Antibody Fv design against a molybdopterin synthase sulfur carrier subunit

A valine that follows two prolines in the C-terminal tail marked the site on the target, the molybdopterin synthase sulfur carrier subunit from Bacillaceae. Beside this tail lay a largely hydrophobic strand surface.

Target sequence: MIKVLFFAGLAEQAGQAETEVDFAGRTVEELTEWAIDTHRLSPDSLNGAMVAVNEEFASQSTELTAGDVVAFIPPVSGG

Starting Fv: VH: DVQLQESGPSLVKPSQTLSLTCSVTGDSIEEGYWSWIRKFPGNRLEYMGYVVVLGIVAYNPSLKSRISITRDTSKNQYYLDLNSVTTEDTATYYCANDGEDYWGQGTLVTVSA VL: DIVLTQSPATLSVTPGNSVSLSCRASQSVSDFFHWYQQKSHESPRLLIKAASTLASGIPSRFSGSGSGTDFTLSINSVETEDFGMYFCQQVYGQFFTFGGGTKLEIK

All structures and binding outcomes here were computed, not measured. Numbering is sequential along each chain. At the start, both antibody chains gathered around target Val76, while the heavy-chain CDR-H2 loop covered target Phe7, Glu55, Phe57 and Ile73. Each candidate was built from and compared with the reference, the best design up to that point.

(1) Changing heavy-chain glycine 99 to valine and light-chain phenylalanine 96 to leucine gave a candidate that ranked far worse. The glycine had grazed target Val76 and Ser77, and the phenylalanine had rested against Val76. No reliable bound arrangement emerged, so crowding on one side of Val76 and lost support on the other were only possibilities.

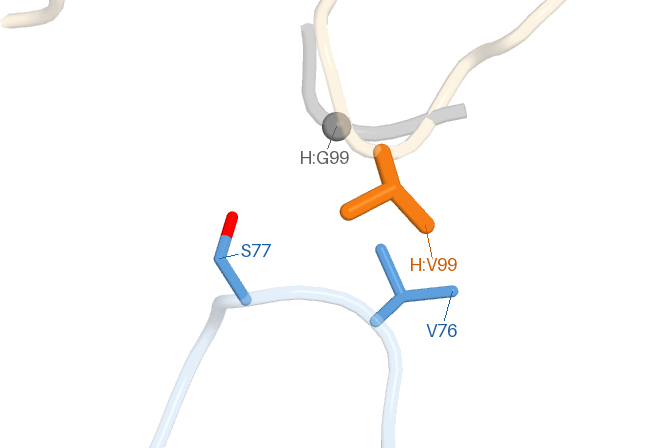
Heavy-chain glycine 99 to valine is overlaid on the reference pose near target Val76 and Ser77, with the old residue gray, the new orange and the target blue. Here and below, any dashes link polar atoms that lie close in one sampled model; the text follows the consensus of the predictions, so the two can differ.

(2) Heavy-chain valine 52 to leucine, with light-chain glutamine 94 to aspartate, was predicted to impair binding. The leucine kept the valine's contact with target Ile73. The shorter aspartate still met target Phe57 but no longer reached Met50. Either the extra bulk or the shorter, charged side chain could have been responsible.

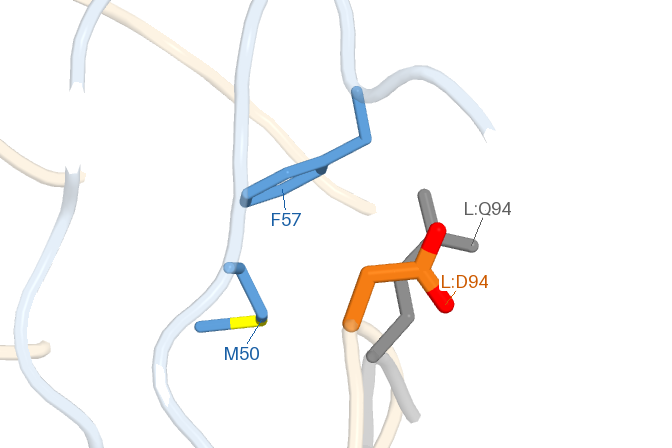
Light-chain glutamine 94 to aspartate is shown with target Met50 and Phe57.

(3) The candidate carrying heavy-chain leucine 54 to methionine and heavy-chain alanine 58 to isoleucine ranked worse. Methionine retained target Phe7 and Glu55 and added Leu5, while isoleucine made fuller contact with target Phe57. Light-chain Phe96 gained target Met50, but heavy-chain Val52 lost target Ile73. These mostly broader contacts did not explain the decline.

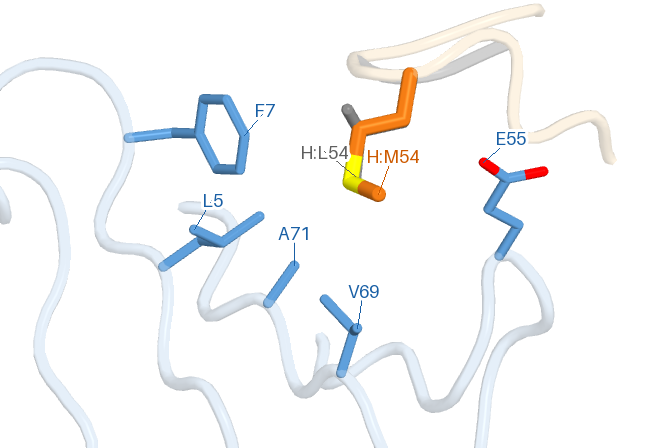
Heavy-chain leucine 54 to methionine is shown with target Leu5, Phe7 and Glu55.

(4) Heavy-chain leucine 54 to valine and light-chain glycine 93 to valine together ranked worse. Heavy-chain Val54 held target Phe7 but lost Glu55, although heavy-chain Ile56 picked up target Ile73. Light-chain Val93 only brushed target Met50, as glycine had. The shorter reach at heavy-chain position 54 may have contributed.

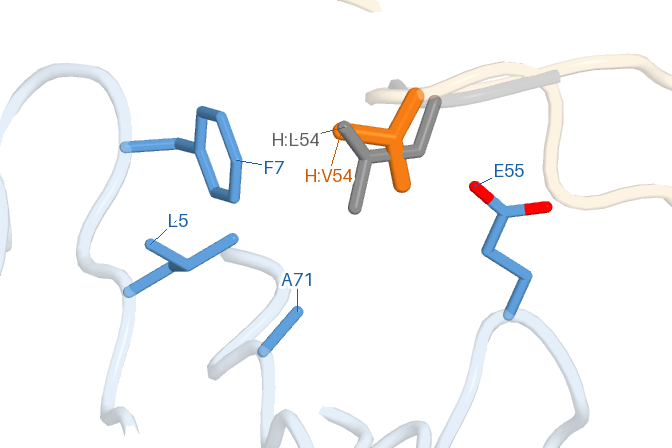
Heavy-chain leucine 54 to valine appears beside target Phe7 and Glu55.

(5) Light-chain phenylalanine 32 to tyrosine, paired with light-chain phenylalanine 95 to proline, was predicted to impair binding severely. Phe32 had lain against target Asn47, Gly48, Pro75 and Gly78, whereas Phe95 had made no lasting target contact. The candidate could not be placed with confidence. The added hydroxyl may have fitted poorly, or proline may have distorted CDR-L3.

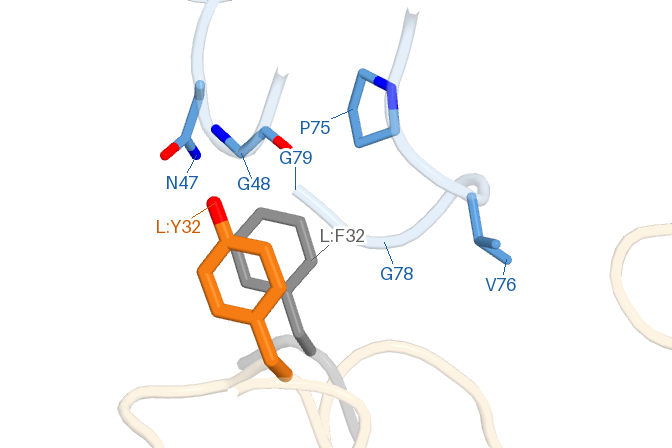
Light-chain phenylalanine 32 to tyrosine is overlaid on the reference pose near target Asn47, Gly48, Pro75 and Gly78.

(6) With heavy-chain tyrosine 50 to lysine and heavy-chain glycine 99 to leucine, the design ranked far worse. Its position on the target was uncertain. Lysine put a flexible, charged side chain where a ring had met target Phe57, and leucine added bulk beside target Val76 and Ser77. Either could plausibly have disrupted the fit.

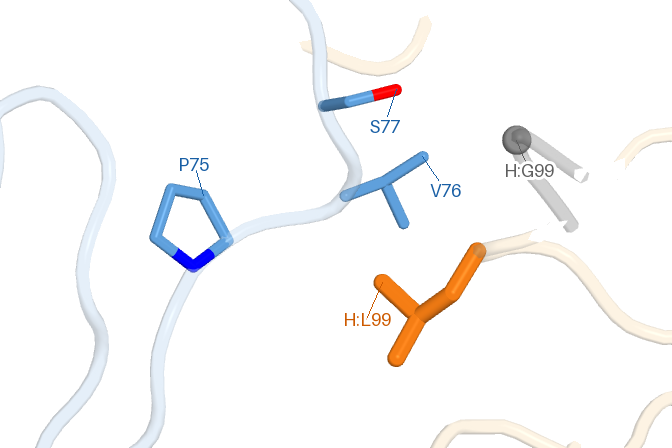
Heavy-chain glycine 99 to leucine is overlaid on the reference pose near target Pro75, Val76 and Ser77.

(7) Changing heavy-chain leucine 54 to tryptophan and light-chain phenylalanine 96 to leucine greatly impaired predicted binding. The original leucine had touched target Phe7 and Glu55, and the phenylalanine target Val76; the new contacts could not be established. Light-chain Leu96 was shared with candidate 1, which suggested that the ring mattered, though neither candidate isolated it.

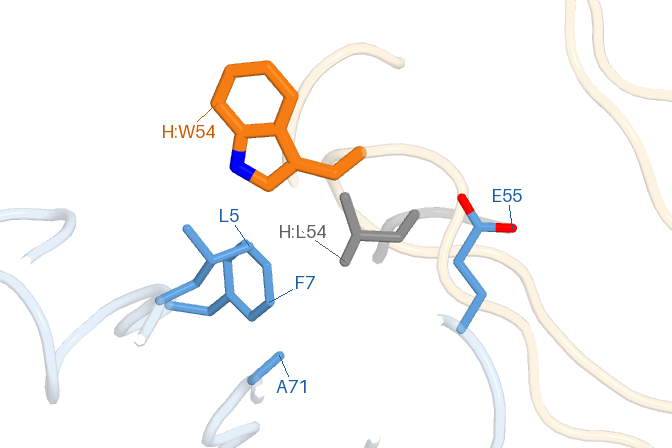
Heavy-chain leucine 54 to tryptophan is shown with target Leu5, Phe7, Glu55 and Ala71.

(8) Heavy-chain tyrosine 50 to arginine, combined with light-chain glycine 93 to tyrosine, ranked far worse. No dependable complex was obtained. As in candidate 6, a positive charge replaced the aromatic partner of target Phe57. A large ring at the glycine near target Met50 could also have strained CDR-L3, since glycine permits backbone shapes that other residues resist.

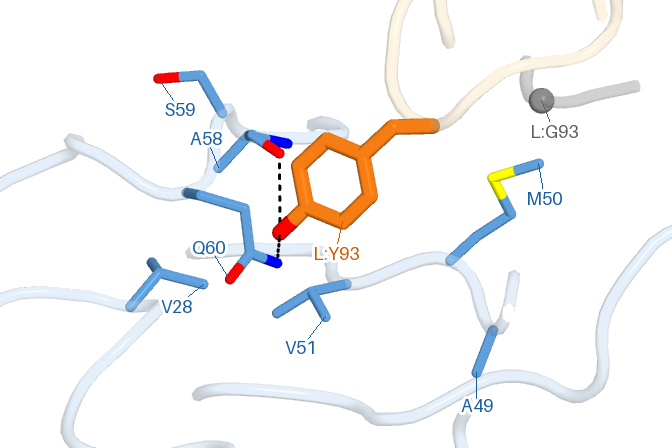
Light-chain glycine 93 to tyrosine is shown with target residues including Ala49, Met50 and Val51.

(9) The pairing of heavy-chain valine 52 to histidine with light-chain phenylalanine 32 to glutamine was predicted to impair binding sharply. Both put polar groups at former nonpolar contacts, the first by target Ile73 and the second by target Gly48 and Pro75. Lost hydrophobic packing was a possible cause, but there was no trustworthy pose to check it against.

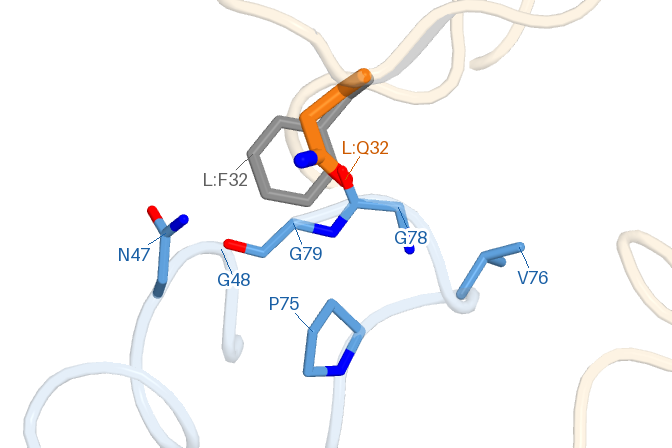
Light-chain phenylalanine 32 to glutamine is overlaid on the reference pose near target Asn47, Gly48, Pro75 and Gly78.

(10) Heavy-chain isoleucine 56 to tyrosine and light-chain glycine 93 to phenylalanine produced a candidate that ranked far worse. The isoleucine had sat against target Glu55 and Phe57, and the glycine close to target Met50. The new rings may have lacked room, although their placement was unresolved. The starting design remained the reference.

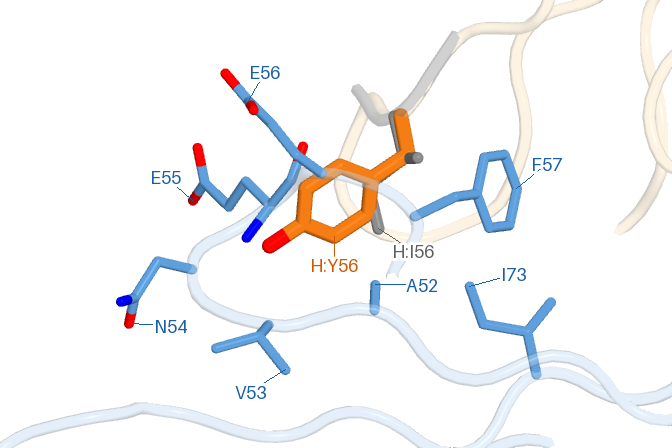
Heavy-chain isoleucine 56 to tyrosine is overlaid on the reference pose near target Glu55, Phe57 and Ile73.

(11) Light-chain valine 91 to threonine, with light-chain glutamine 94 to glutamate, ranked better, and both changes were carried forward. Threonine, similar in shape to valine, stayed against target Val76. Glutamate kept target Phe57 but lost Met50, and heavy-chain Val52 lost target Ile73, so the contacts did not account for the gain. Aspartate in candidate 2 had also lost Met50, which suggested that this loss alone did not decide the ranking.

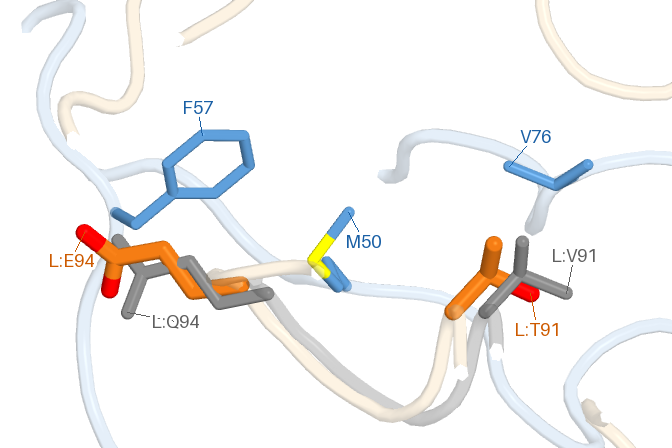
Light-chain glutamine 94 to glutamate and valine 91 to threonine are shown with target Met50, Phe57 and Val76.

(12) Changing light-chain phenylalanine 32 to glutamate and light-chain phenylalanine 95 to valine was predicted to improve binding, and this candidate became the reference. Phe32 had touched target Asn47, Gly48 and Pro75. Glu32 lay against target Pro75 and Ser77, hydrogen bonding to the backbone of Val76 and Ser77 and to the Ser77 side chain. Light-chain Ser30 gained a hydrogen bond to target Asn47 and light-chain Tyr92 met target Gly48, while light-chain Lys49 lost target Gly78. A carboxylate can accept bonds from backbone amides and a serine hydroxyl, so it probably suited the tail. Val95 made no persistent target contact, but an indirect contribution could not be excluded.

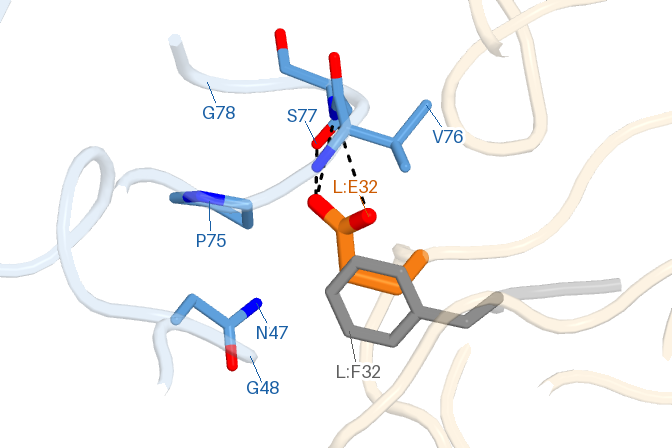
Light-chain phenylalanine 32 to glutamate is shown with target Asn47, Gly48, Pro75, Val76 and Ser77.

(13) Heavy-chain alanine 58 to glycine and light-chain valine 95 to histidine left the ranking about level, and neither was kept. In the reference, the alanine now rested on target Phe57, which glycine only skimmed. Histidine, like valine, had no regular target partner. The small methyl contact appeared dispensable in this combination.

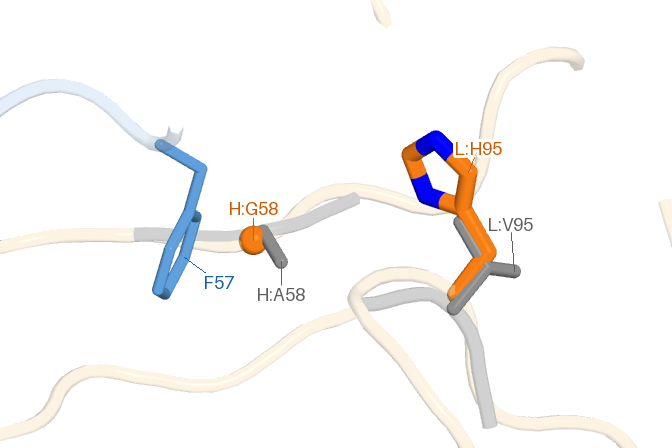
Heavy-chain alanine 58 to glycine and light-chain valine 95 to histidine are shown with target Phe57.

(14) With heavy-chain aspartate 98 to threonine and light-chain valine 95 to histidine, predicted binding was essentially unchanged, and the reference stood. Threonine preserved the contact with target Val76, and histidine again did not engage the target. Heavy-chain Glu31 lost its hydrogen bond to the backbone of target Ala8. The aspartate's charge did not seem essential here.

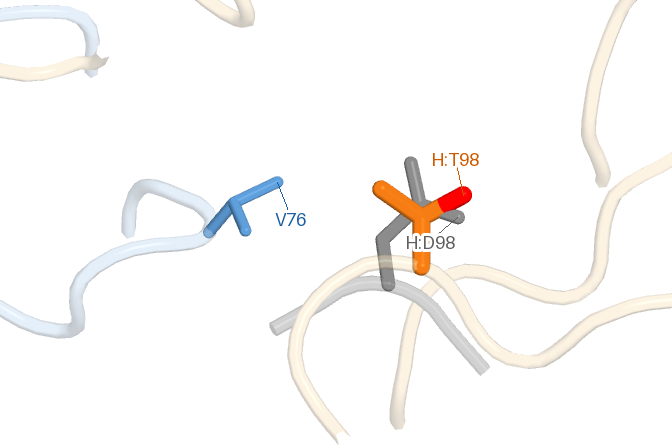
Heavy-chain aspartate 98 to threonine appears beside target Val76.

(15) The candidate combining heavy-chain alanine 58 to glycine and heavy-chain aspartate 98 to threonine ranked worse. Glycine loosened the contact with target Phe57, and threonine traded target Val76 for a hydrogen bond to the Gly79 backbone. Heavy-chain Gly99 and light-chain His34 also bonded to the target's terminal glycines. Meanwhile, light-chain Glu32 left target Pro75, and the bonds from heavy-chain Glu31 to target Ala8 and light-chain Ser30 to target Asn47 disappeared. Each change had been tolerated alongside light-chain His95, but together they may have shifted the tail into a less favorable position.

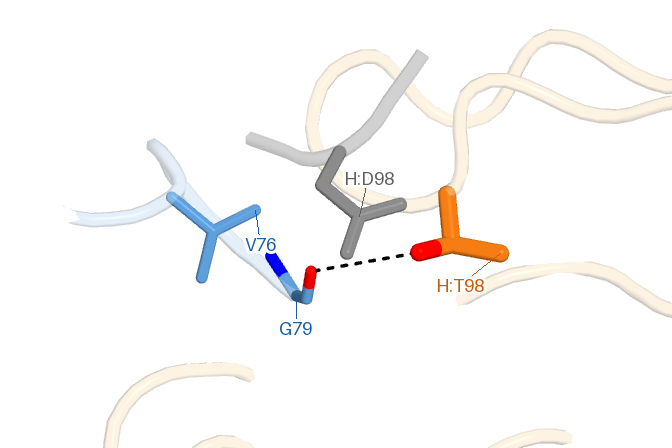
Heavy-chain aspartate 98 to threonine is shown with target Val76 and Gly79.

(16) Heavy-chain leucine 54 to tyrosine, with light-chain lysine 49 to histidine in the framework, was predicted to impair binding greatly. Tyrosine kept target Glu55 and reached Leu5 and Val69 but lost Phe7, and histidine largely withdrew from target Ser77. Heavy-chain Val52 and Ile56 gained target Ile73, while heavy-chain Ala58 lost target Phe57. Light-chain Glu32 lost target Pro75 and its bond to the Val76 backbone. Disturbance at both the strands and the tail may have explained the large drop.

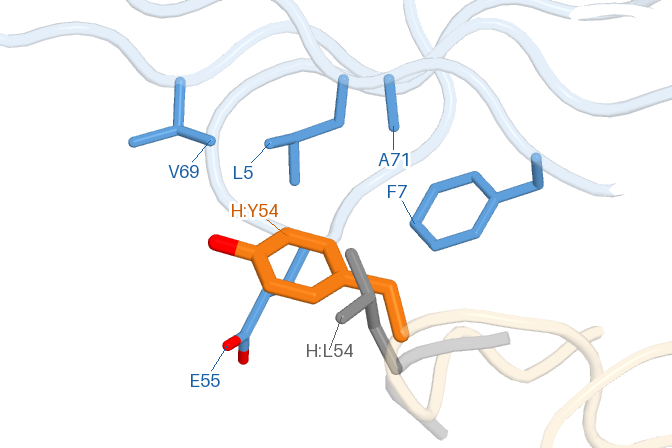
Heavy-chain leucine 54 to tyrosine is shown with target Leu5, Phe7, Glu55 and Val69.

(17) Heavy-chain valine 53 to isoleucine and heavy-chain glycine 99 to methionine together ranked worse. Isoleucine retained target Phe7 and Ile73, and methionine made fuller contact with target Val76. However, heavy-chain Glu31 and light-chain Glu32 lost their bonds to the target backbone at Ala8 and Val76, respectively. As with valine and leucine earlier, a side chain at heavy-chain position 99 may have crowded the tail.

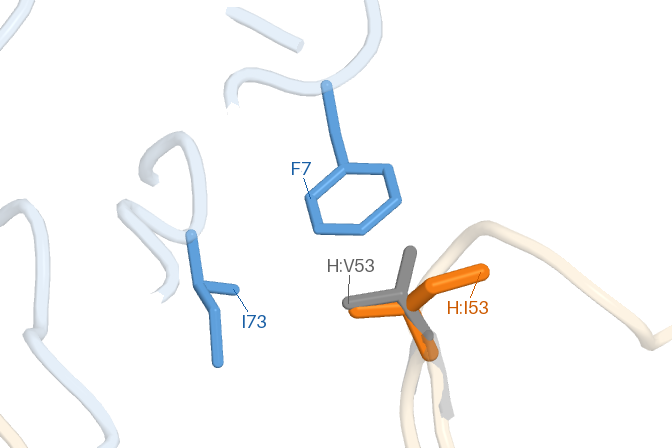
Heavy-chain valine 53 to isoleucine appears beside target Phe7 and Ile73.

Candidate 12 was the best design overall and ranked far better than the start, with a moderately confident predicted interface. It kept the original heavy chain and carried light-chain phenylalanine 32 to glutamate, valine 91 to threonine, glutamine 94 to glutamate and phenylalanine 95 to valine.

Final Fv: VH: DVQLQESGPSLVKPSQTLSLTCSVTGDSIEEGYWSWIRKFPGNRLEYMGYVVVLGIVAYNPSLKSRISITRDTSKNQYYLDLNSVTTEDTATYYCANDGEDYWGQGTLVTVSA VL: DIVLTQSPATLSVTPGNSVSLSCRASQSVSDEFHWYQQKSHESPRLLIKAASTLASGIPSRFSGSGSGTDFTLSINSVETEDFGMYFCQQTYGEVFTFGGGTKLEIK

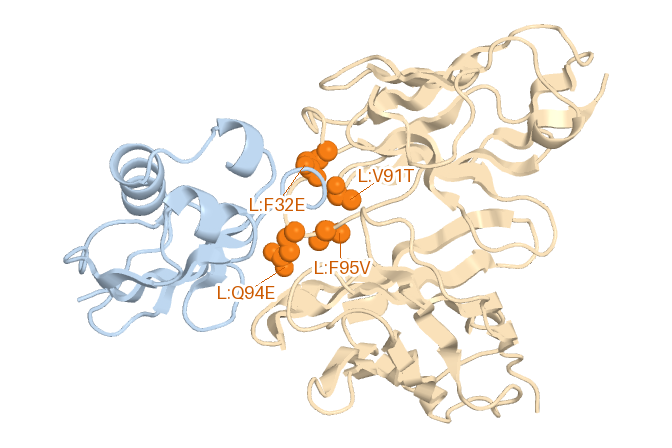
The final complex is shown with the target pale blue, the binder pale orange and the side chains that differ from the start as orange spheres.

At the target's tail, the predictions favored glutamate at light-chain position 32 to hydrogen bond with Val76 and Ser77. They also favored surrounding target Val76 with light-chain Thr91 and Phe96 and heavy-chain Asp98 and Tyr33, the last of which bonded to the target Pro74 backbone. On the strand surface, they favored medium-sized aliphatic residues, with heavy-chain Val53, Leu54 and Ile56 covering target Phe7, Ile73, Glu55 and Phe57. Heavy-chain Tyr50 and Ala58 and light-chain Glu94 also met Phe57. Polar side chains lined the edges, where heavy-chain Glu31 bonded to target Ala8, and light-chain Ser30 and Asp31 to target Asn47.

The predictions disfavored candidates that replaced heavy-chain Leu54 or light-chain Phe96, put a positive charge at heavy-chain position 50, or enlarged heavy-chain Val52, heavy-chain Gly99 or light-chain Gly93. Added contacts were no guarantee of a better ranking. Because every change was made in a pair, each single-position preference remained an inference.